An antibody Fv against methylated-DNA--[protein]-cysteine S-methyltransferase

The surface covered by the binder consisted of a helix bearing both basic and hydrophobic side chains, several neighboring loops, and the C-terminal tail. It belonged to methylated-DNA--[protein]-cysteine S-methyltransferase, a DNA repair protein.

Target sequence: MNLKGTKFQIKVWNYLKKIPKGEIRTYLQVAKAIGKPKAHRAVANAIGKNPYAPKIPCHRVIRSDGGLGGYSGRGGIKTKLRLLRSEKVNI

Starting Fv: VH: QVHLQQSGAELLRPGTSVKMSCKASGYSFDIATLGWTKQRPGHGLEWIGDILLLLDDVNYNEKFKGKATLTADKSSSTAYMQFSSLTSEDSAIYYCARKEYSLDSDRYKDYWGQGTSVTVSS VL: DIILTQDELSNPVTSGESVSISCRSSKSLLSSNGNNRLNWFLQRPGQSPQLLIYLASNRASGVSDRFSGSGSGTDFTLEISRVKAEDVGVYYCQQYRSFPWTFGGGTKLEIK

This is the structural model for those sequences.
Amino acid sequence: MNLKGTKFQIKVWNYLKKIPKGEIRTYLQVAKAIGKPKAHRAVANAIGKNPYAPKIPCHRVIRSDGGLGGYSGRGGIKTKLRLLRSEKVNI
Amino acid sequence: QVHLQQSGAELLRPGTSVKMSCKASGYSFDIATLGWTKQRPGHGLEWIGDILLLLDDVNYNEKFKGKATLTADKSSSTAYMQFSSLTSEDSAIYYCARKEYSLDSDRYKDYWGQGTSVTVSS
Amino acid sequence: DIILTQDELSNPVTSGESVSISCRSSKSLLSSNGNNRLNWFLQRPGQSPQLLIYLASNRASGVSDRFSGSGSGTDFTLEISRVKAEDVGVYYCQQYRSFPWTFGGGTKLEIK
């Protein structure tokens, strides 16, 4: 699957593909994982612009305080909640 | 502010069924789960299951599969739990609880009904 | 199923003192995002449970800052400072890391 986006976006999205079903990450964890620990807002923006949801599982990224955050995929936050619940995640 | 009003106390015979209700008043019903918890005197709390109201998606504790049935009616903002084949071990207080899902990082709201007392007597 | 063990308090607590309530889990409650999936509830006599702490350390809305939660993995503590008469009841920990969600057996707080 050839991803179209900026170099930074593609780095973020490639990491998201590695998050297993039933697991979640925080935006800060994603930033650290791609070697950009001070870029968590830019990571959130890249995640929000993911045009490949849910195949690239941006729904598996939430806020560090337990808040859901947004979801760029079809159906918005309701779809994020549905996907997380089907994966047996309780936030 | 959300308020959960549960149906009244039940006195029932073994082998029968009971259906309890939990009516929500307040705002959004859609982005929440309604969970049900059993409390027997001296036995603490036991999670039965929950229902995601938006999707009618139910998760059950394995111990209660086939025993409990969780449903909801969005038009009346009411969740239901039905217990079948009642025994004396089903005598308990049953609570419904609402968990709201928040986009906001600083709030986590968990509301509990007043409980429904069920007594099963021979 | 994850088993949560809560110890009994050996003695009633003097009003104004601090108390610690423990909860030990048979499996780690730490999820992959770094959050511990543990709640603390208080059930006062004759009342329904009230959420005090979520994600092991976060106070729920409207809960006094006299309550604090700590711990990670398998060992958790609820601390109550300046204990008041209104704090009497049974304290439960609850895990929501793995199905089925389970509660500890409860810890009764009494004031002498």

Binder residues are marked HC (heavy chain) or LC (light chain), and unmarked residues are the target's. Numbering runs sequentially along each chain, not by an antibody scheme. Nothing here was made or tested: structures and binding effects alike were computed.

At the start, HC CDR2 lay against the helix at Lys78, Leu81, Arg82 and Arg85, while LC CDR1 covered Glu23 to Thr26 and Gln29. Both CDR3 loops reached the tail, at Asn90 or Ile91. Each variant was compared with the template, meaning the best design so far.

When it came to LC Asn33 to Asp with LC Arg97 to Leu, predicted binding got far better. In CDR1, LC Asn33 had rested against Ile24, Arg25 and Thr26, whereas the aspartate kept only Ile24. In CDR3, LC Arg97 had lacked a steady partner, but the leucine's backbone hydrogen-bonded to Asn90. LC Asn35 also gained a hydrogen bond to the Ser64 backbone. Adding an acid and removing a base plausibly suited this arginine-rich surface, though neither swap could be credited alone. Both entered the template.

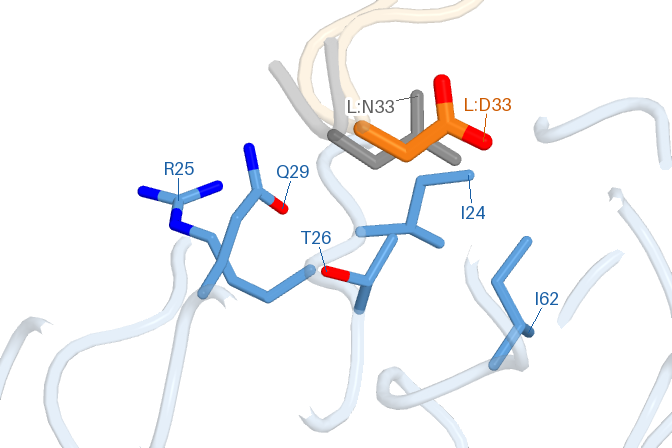
LC Asn33 to Asp, with the old side chain gray, the new one orange, and target residues Ile24, Arg25, Thr26, Gln29 and Ile62 blue. Here and below, any dashes link polar atoms that lie close in one sampled model; only those that persist from model to model count as bonds in the text.

In the variant with LC Asp33 to Gly and LC Leu97 to Val, predicted recognition of the target was poorer. Glycine only grazed Ile24, Thr26 and Gln29, and valine lost the backbone hydrogen bond to Asn90. Contacts gained elsewhere, including LC Phe99 against Lys88, apparently did not compensate. The template stayed.

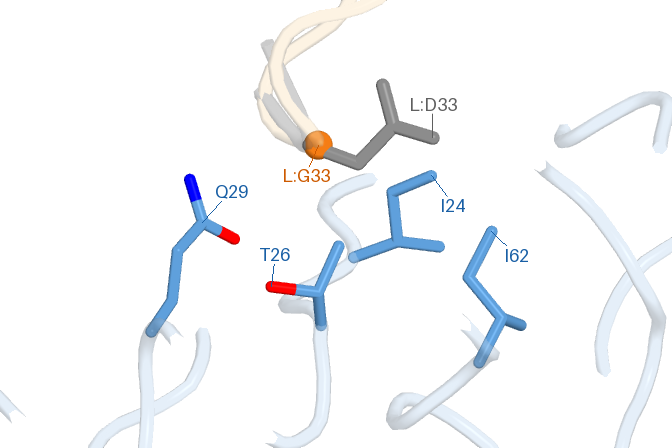
LC Asp33 to Gly, with Ile24, Thr26, Gln29 and Ile62.

The modelled effect of HC Tyr101 to Trp with LC Gly34 to Ser was detrimental. The tyrosine, in CDR3, had packed against Leu81 and Ile91, while tryptophan left both and merely brushed Gly66. The serine added a hydrogen bond to Gln29, which glycine had hardly reached. Lost hydrophobic packing may have outweighed that polar gain, and neither swap was kept.

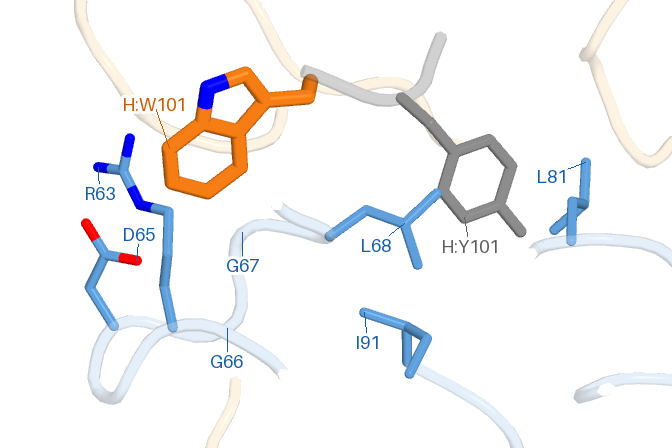
HC Tyr101 to Trp, with Arg63, Asp65 to Leu68, Leu81 and Ile91.

HC Leu103 to Glu with LC Trp101 to Leu appeared to improve binding in the model. The glutamate, in CDR3, kept the leucine's contact with Ile77 and added Gly69 and Gly70, whose lack of side chains lets a partner approach closely. It formed no salt bridge, so any benefit from its charge was presumably longer-range. LC Leu101 gave up most of the tryptophan's contact with Asn90. The pair was carried forward.

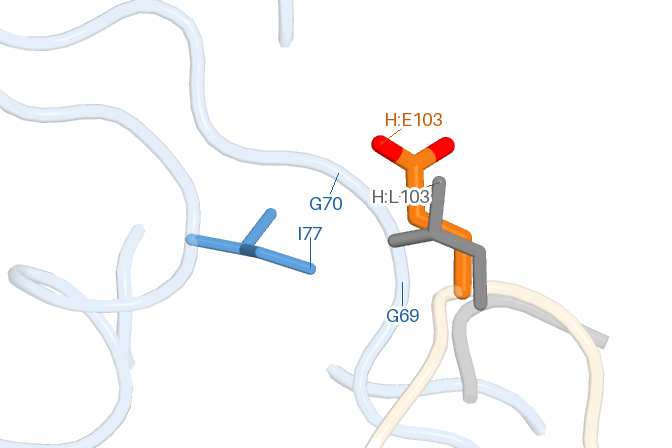
HC Leu103 to Glu, with Gly69, Gly70 and Ile77.

When HC Leu55 to Ile and HC Tyr101 to Asn went into the binder, predicted affinity fell. Isoleucine at this CDR2 position retained Arg82 but lost Lys78. Asparagine retained Leu81 but lost the tyrosine's contacts with Leu68 and Ile91. A small amide probably could not span these hydrophobic residues as the ring had. The template was unchanged.

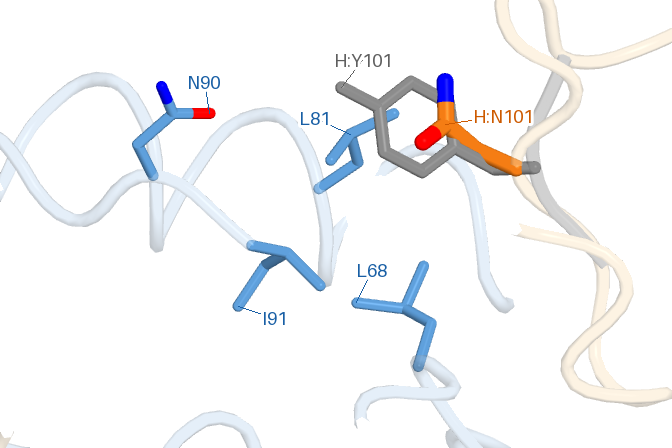
HC Tyr101 to Asn, with Leu68, Leu81, Asn90 and Ile91.

As for HC Ser102 to Phe with LC Leu101 to Phe, predicted binding stayed about where it was. HC Ser102 had only skimmed Leu68 and Gly69, and its replacement made a backbone-to-backbone hydrogen bond with Leu68, which needs no aromatic ring. LC Phe101 restored packing against Asn90. The backbone hydrogen bond to Asn90, by then made by LC Tyr96, returned to LC Leu97. The added bulk brought no clear benefit and was not kept.

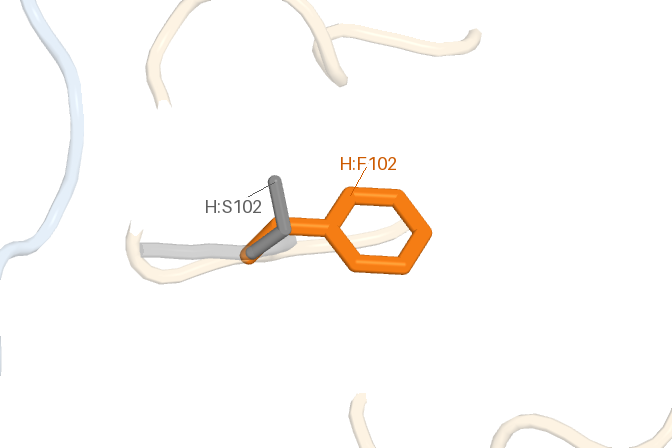
HC Ser102 to Phe, with no target residue near enough to be drawn.

In the variant with HC Asp50 to Tyr and HC Leu55 to Tyr, predicted recognition was far poorer. In the template, HC Asp50 formed a salt bridge with Arg85, and HC Leu55 lay against Lys78 and Arg82. The variant could not be placed reliably on the target, so its contacts were unknown. Lost charge pairing or crowding in CDR2 might have been responsible. The template stood.

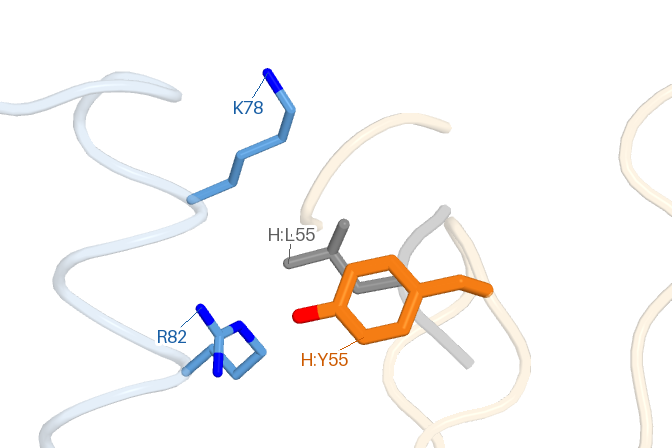
HC Leu55 to Tyr, laid onto the template's pose, with Lys78 and Arg82.

The computed effect of HC Asp50 to Val with HC Asn59 to Gln was strongly detrimental. Again no trustworthy binding arrangement emerged. HC Asn59 had only grazed Arg85, so suspicion fell more on the valine, which was small but could not pair with the arginine's charge. Both swaps were dropped.

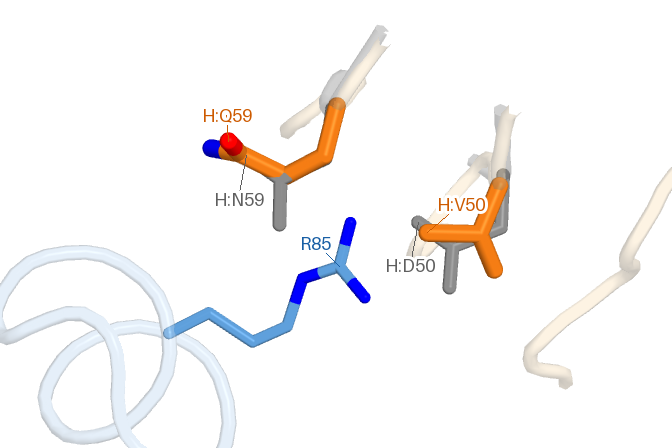
HC Asp50 to Val and HC Asn59 to Gln, laid onto the template's pose, with Arg85.

LC Ser31 to Ile with LC Phe99 to His appeared to impair modelled binding. Isoleucine, in CDR1, settled against Ile24, which serine had scarcely met. Histidine, in CDR3, exchanged the phenylalanine's packing against Lys88 and Asn90 for a hydrogen bond to Asn90. That packing may have been worth more, although with other contacts also gained, the decline was not clearly explained. The template remained.

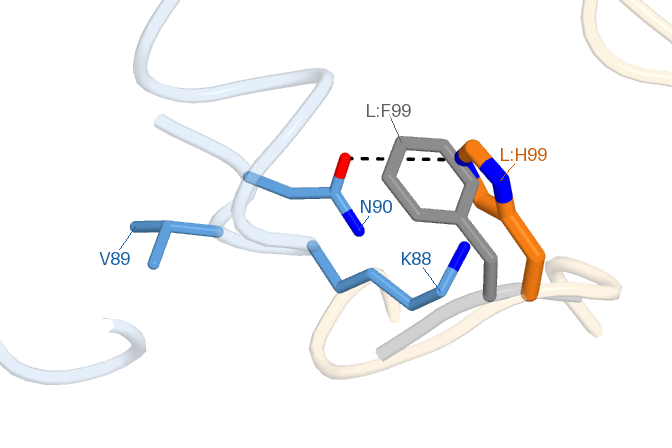
LC Phe99 to His, with Lys88, Val89 and Asn90.

When HC Asp50 to Tyr and LC Leu55 to Tyr were introduced, predicted affinity fell sharply. LC Leu55, in CDR2, had been at the fringe, just reaching Asp65 and Gly66. The complex could not be modelled with confidence, and the variant was set aside. Three different partner swaps had now accompanied the loss of HC Asp50 with the same result, suggesting that Arg85 needed an acidic partner there or nearby.

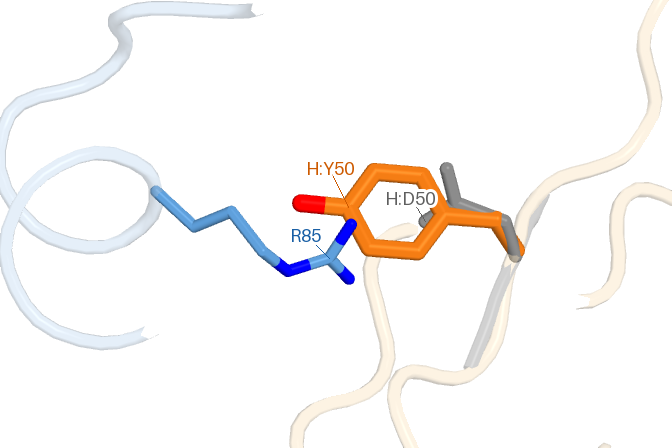
HC Asp50 to Tyr, laid onto the template's pose, with Arg85.

When it came to HC Thr33 to Glu with HC Asp50 to Ala, predicted binding got better. Alanine made no lasting contact, but the glutamate formed a salt bridge with Arg85 from CDR1, where threonine had barely reached Leu81 and Arg85. HC Tyr101 also gained a hydrogen bond to Arg85, while CDR2 shed some contacts with the helix. The charge pairing thus seemed transferable, with the small alanine perhaps leaving room for it. This variant became the template.

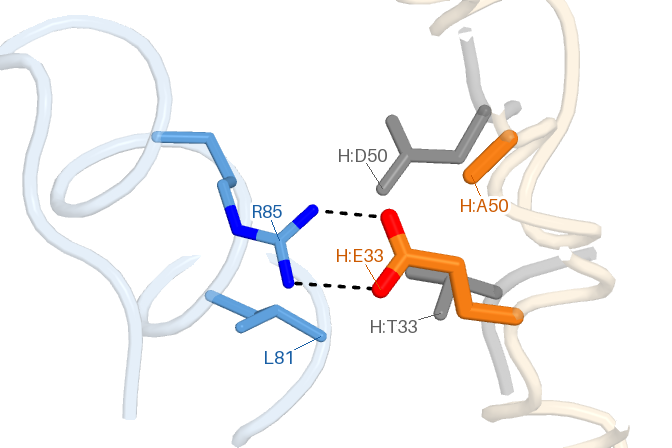
HC Thr33 to Glu and HC Asp50 to Ala, with Leu81 and Arg85.

In the variant with LC Asp33 to Tyr and LC Gly34 to Leu, predicted recognition was much poorer. The aspartate had by now lain against both Ile24 and Arg25, and tyrosine kept only Ile24. Leucine pressed against Gln29, while LC Ser32 lost its backbone hydrogen bond to that residue and LC Leu97 lost its bond to Asn90. The larger side chains may have displaced the light chain, and neither was retained.

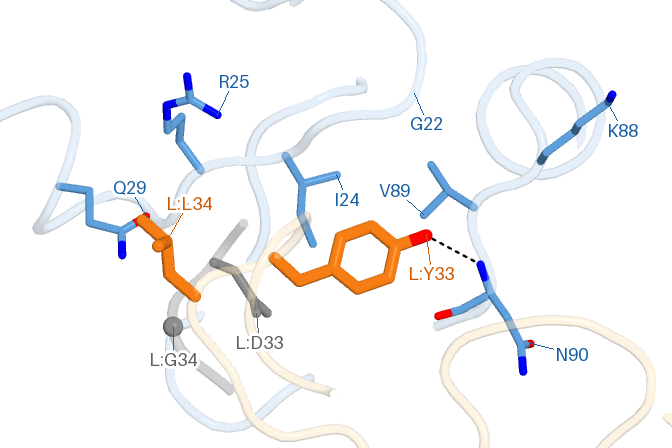
LC Asp33 to Tyr and LC Gly34 to Leu, with Gly22, Ile24, Arg25, Gln29 and Lys88 to Asn90.

The predicted effect of HC Glu33 to Tyr with LC Tyr96 to Pro was severely detrimental. The model found no dependable placement for this variant. The first swap removed the acid paired with Arg85, echoing the earlier losses. The second removed a ring that had rested on Ile91, and proline could also have distorted LC CDR3. Either might have sufficed, and the template stayed.

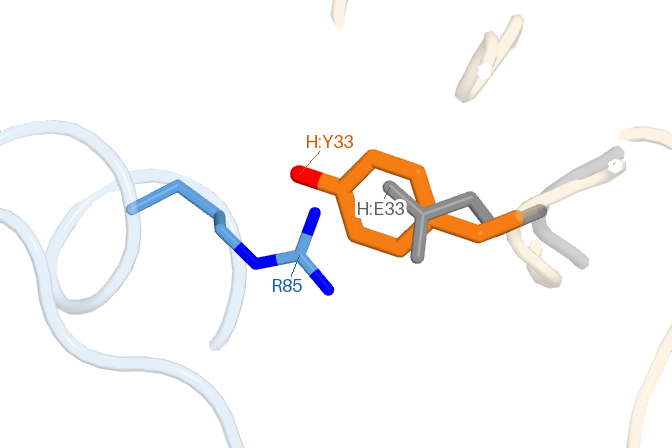
HC Glu33 to Tyr, laid onto the template's pose, with Arg85.

LC Asp33 to Met with LC Ser98 to His appeared to impair binding greatly in the model. Methionine kept Ile24 and Arg25, added Thr26, Ile62 and Ser64, and made a backbone hydrogen bond to Gln29. Histidine lost the serine's faint contact with Asn90, and neighboring LC Leu97 lost its hydrogen bond there. Wider contact evidently did not offset that loss, the missing charge, or both. The swaps were discarded.

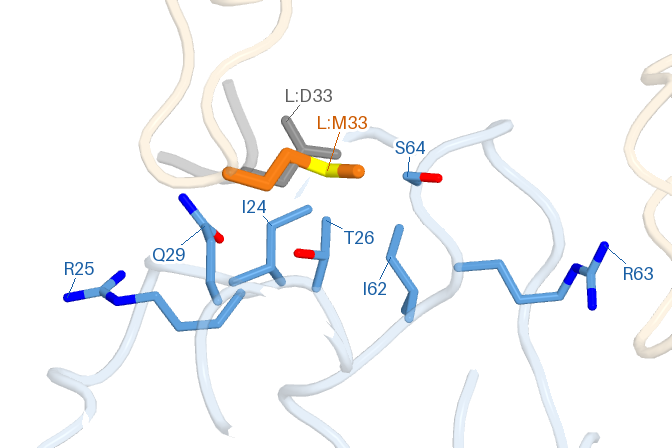
LC Asp33 to Met, with Ile24 to Thr26, Gln29 and Ile62 to Ser64.

When LC Asp33 to Phe and LC Phe99 to Trp went in, predicted affinity dropped steeply. Both rings reached further: LC Phe33 added Thr26 and Ile62, and LC Trp99 added Lys88 and Val89 to its predecessor's Arg85 and Asn90. Yet the LC Leu97 bond to Asn90 disappeared again. Every replacement of LC Asp33 had coincided with that loss and a worse prediction, though always alongside a second swap. The template was retained.

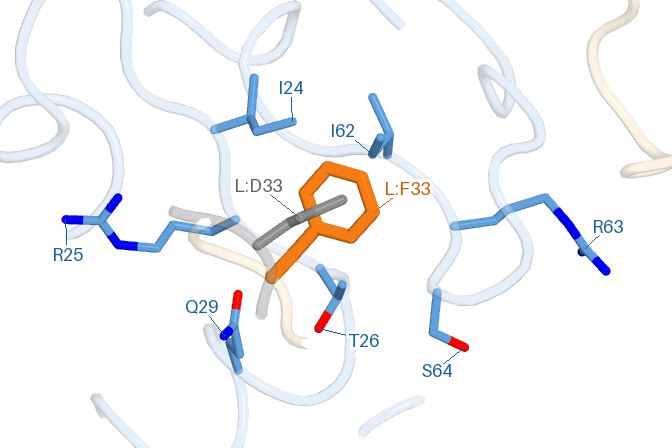
LC Asp33 to Phe, with Ile24 to Thr26, Gln29 and Ile62 to Ser64.

The best design overall carried HC Glu33, HC Ala50, HC Glu103, LC Asp33, LC Leu97 and LC Leu101. It was predicted to bind far better than the starting Fv, with a confidently modelled interface.

Final Fv: VH: QVHLQQSGAELLRPGTSVKMSCKASGYSFDIAELGWTKQRPGHGLEWIGAILLLLDDVNYNEKFKGKATLTADKSSSTAYMQFSSLTSEDSAIYYCARKEYSEDSDRYKDYWGQGTSVTVSS VL: DIILTQDELSNPVTSGESVSISCRSSKSLLSSDGNNRLNWFLQRPGQSPQLLIYLASNRASGVSDRFSGSGSGTDFTLEISRVKAEDVGVYYCQQYLSFPLTFGGGTKLEIK

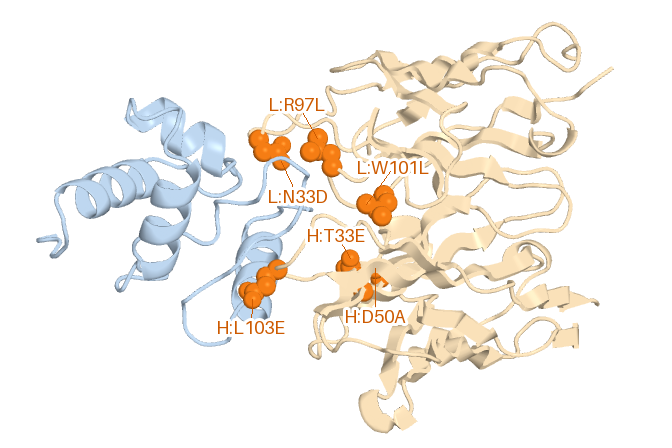
The final complex, with the target pale blue, the binder pale orange, and side chains changed from the start as orange spheres.

The predictions most consistently favored an acid paired with Arg85, either HC Asp50 or, with better results, HC Glu33 alongside HC Ala50. They favored hydrophobic cover for the rest of the helix, with HC Ile31, HC Leu52 and HC Leu54 against Ile77, Lys78 and Leu81. Tyrosine at HC 101, meeting both Leu81 and Arg85, fared better than tryptophan or asparagine, and glutamate at HC 103 sat well beside Gly69, Gly70 and Ile77.

For the light chain, the predictions favored a compact CDR1, with LC Asp33 beside Ile24 and Arg25, glycine at LC 34, and hydrogen bonds from LC Ser32 and LC Asn35. At the tail, they favored LC Arg37, LC Tyr96, LC Leu97 and LC Phe99 around Asn90 and Ile91. Since all swaps came in pairs, these single-position preferences remained inferences. The things to avoid were removing Arg85's acidic partner without a replacement, and trading LC Asp33 for bulk, even where that bulk touched more of the target.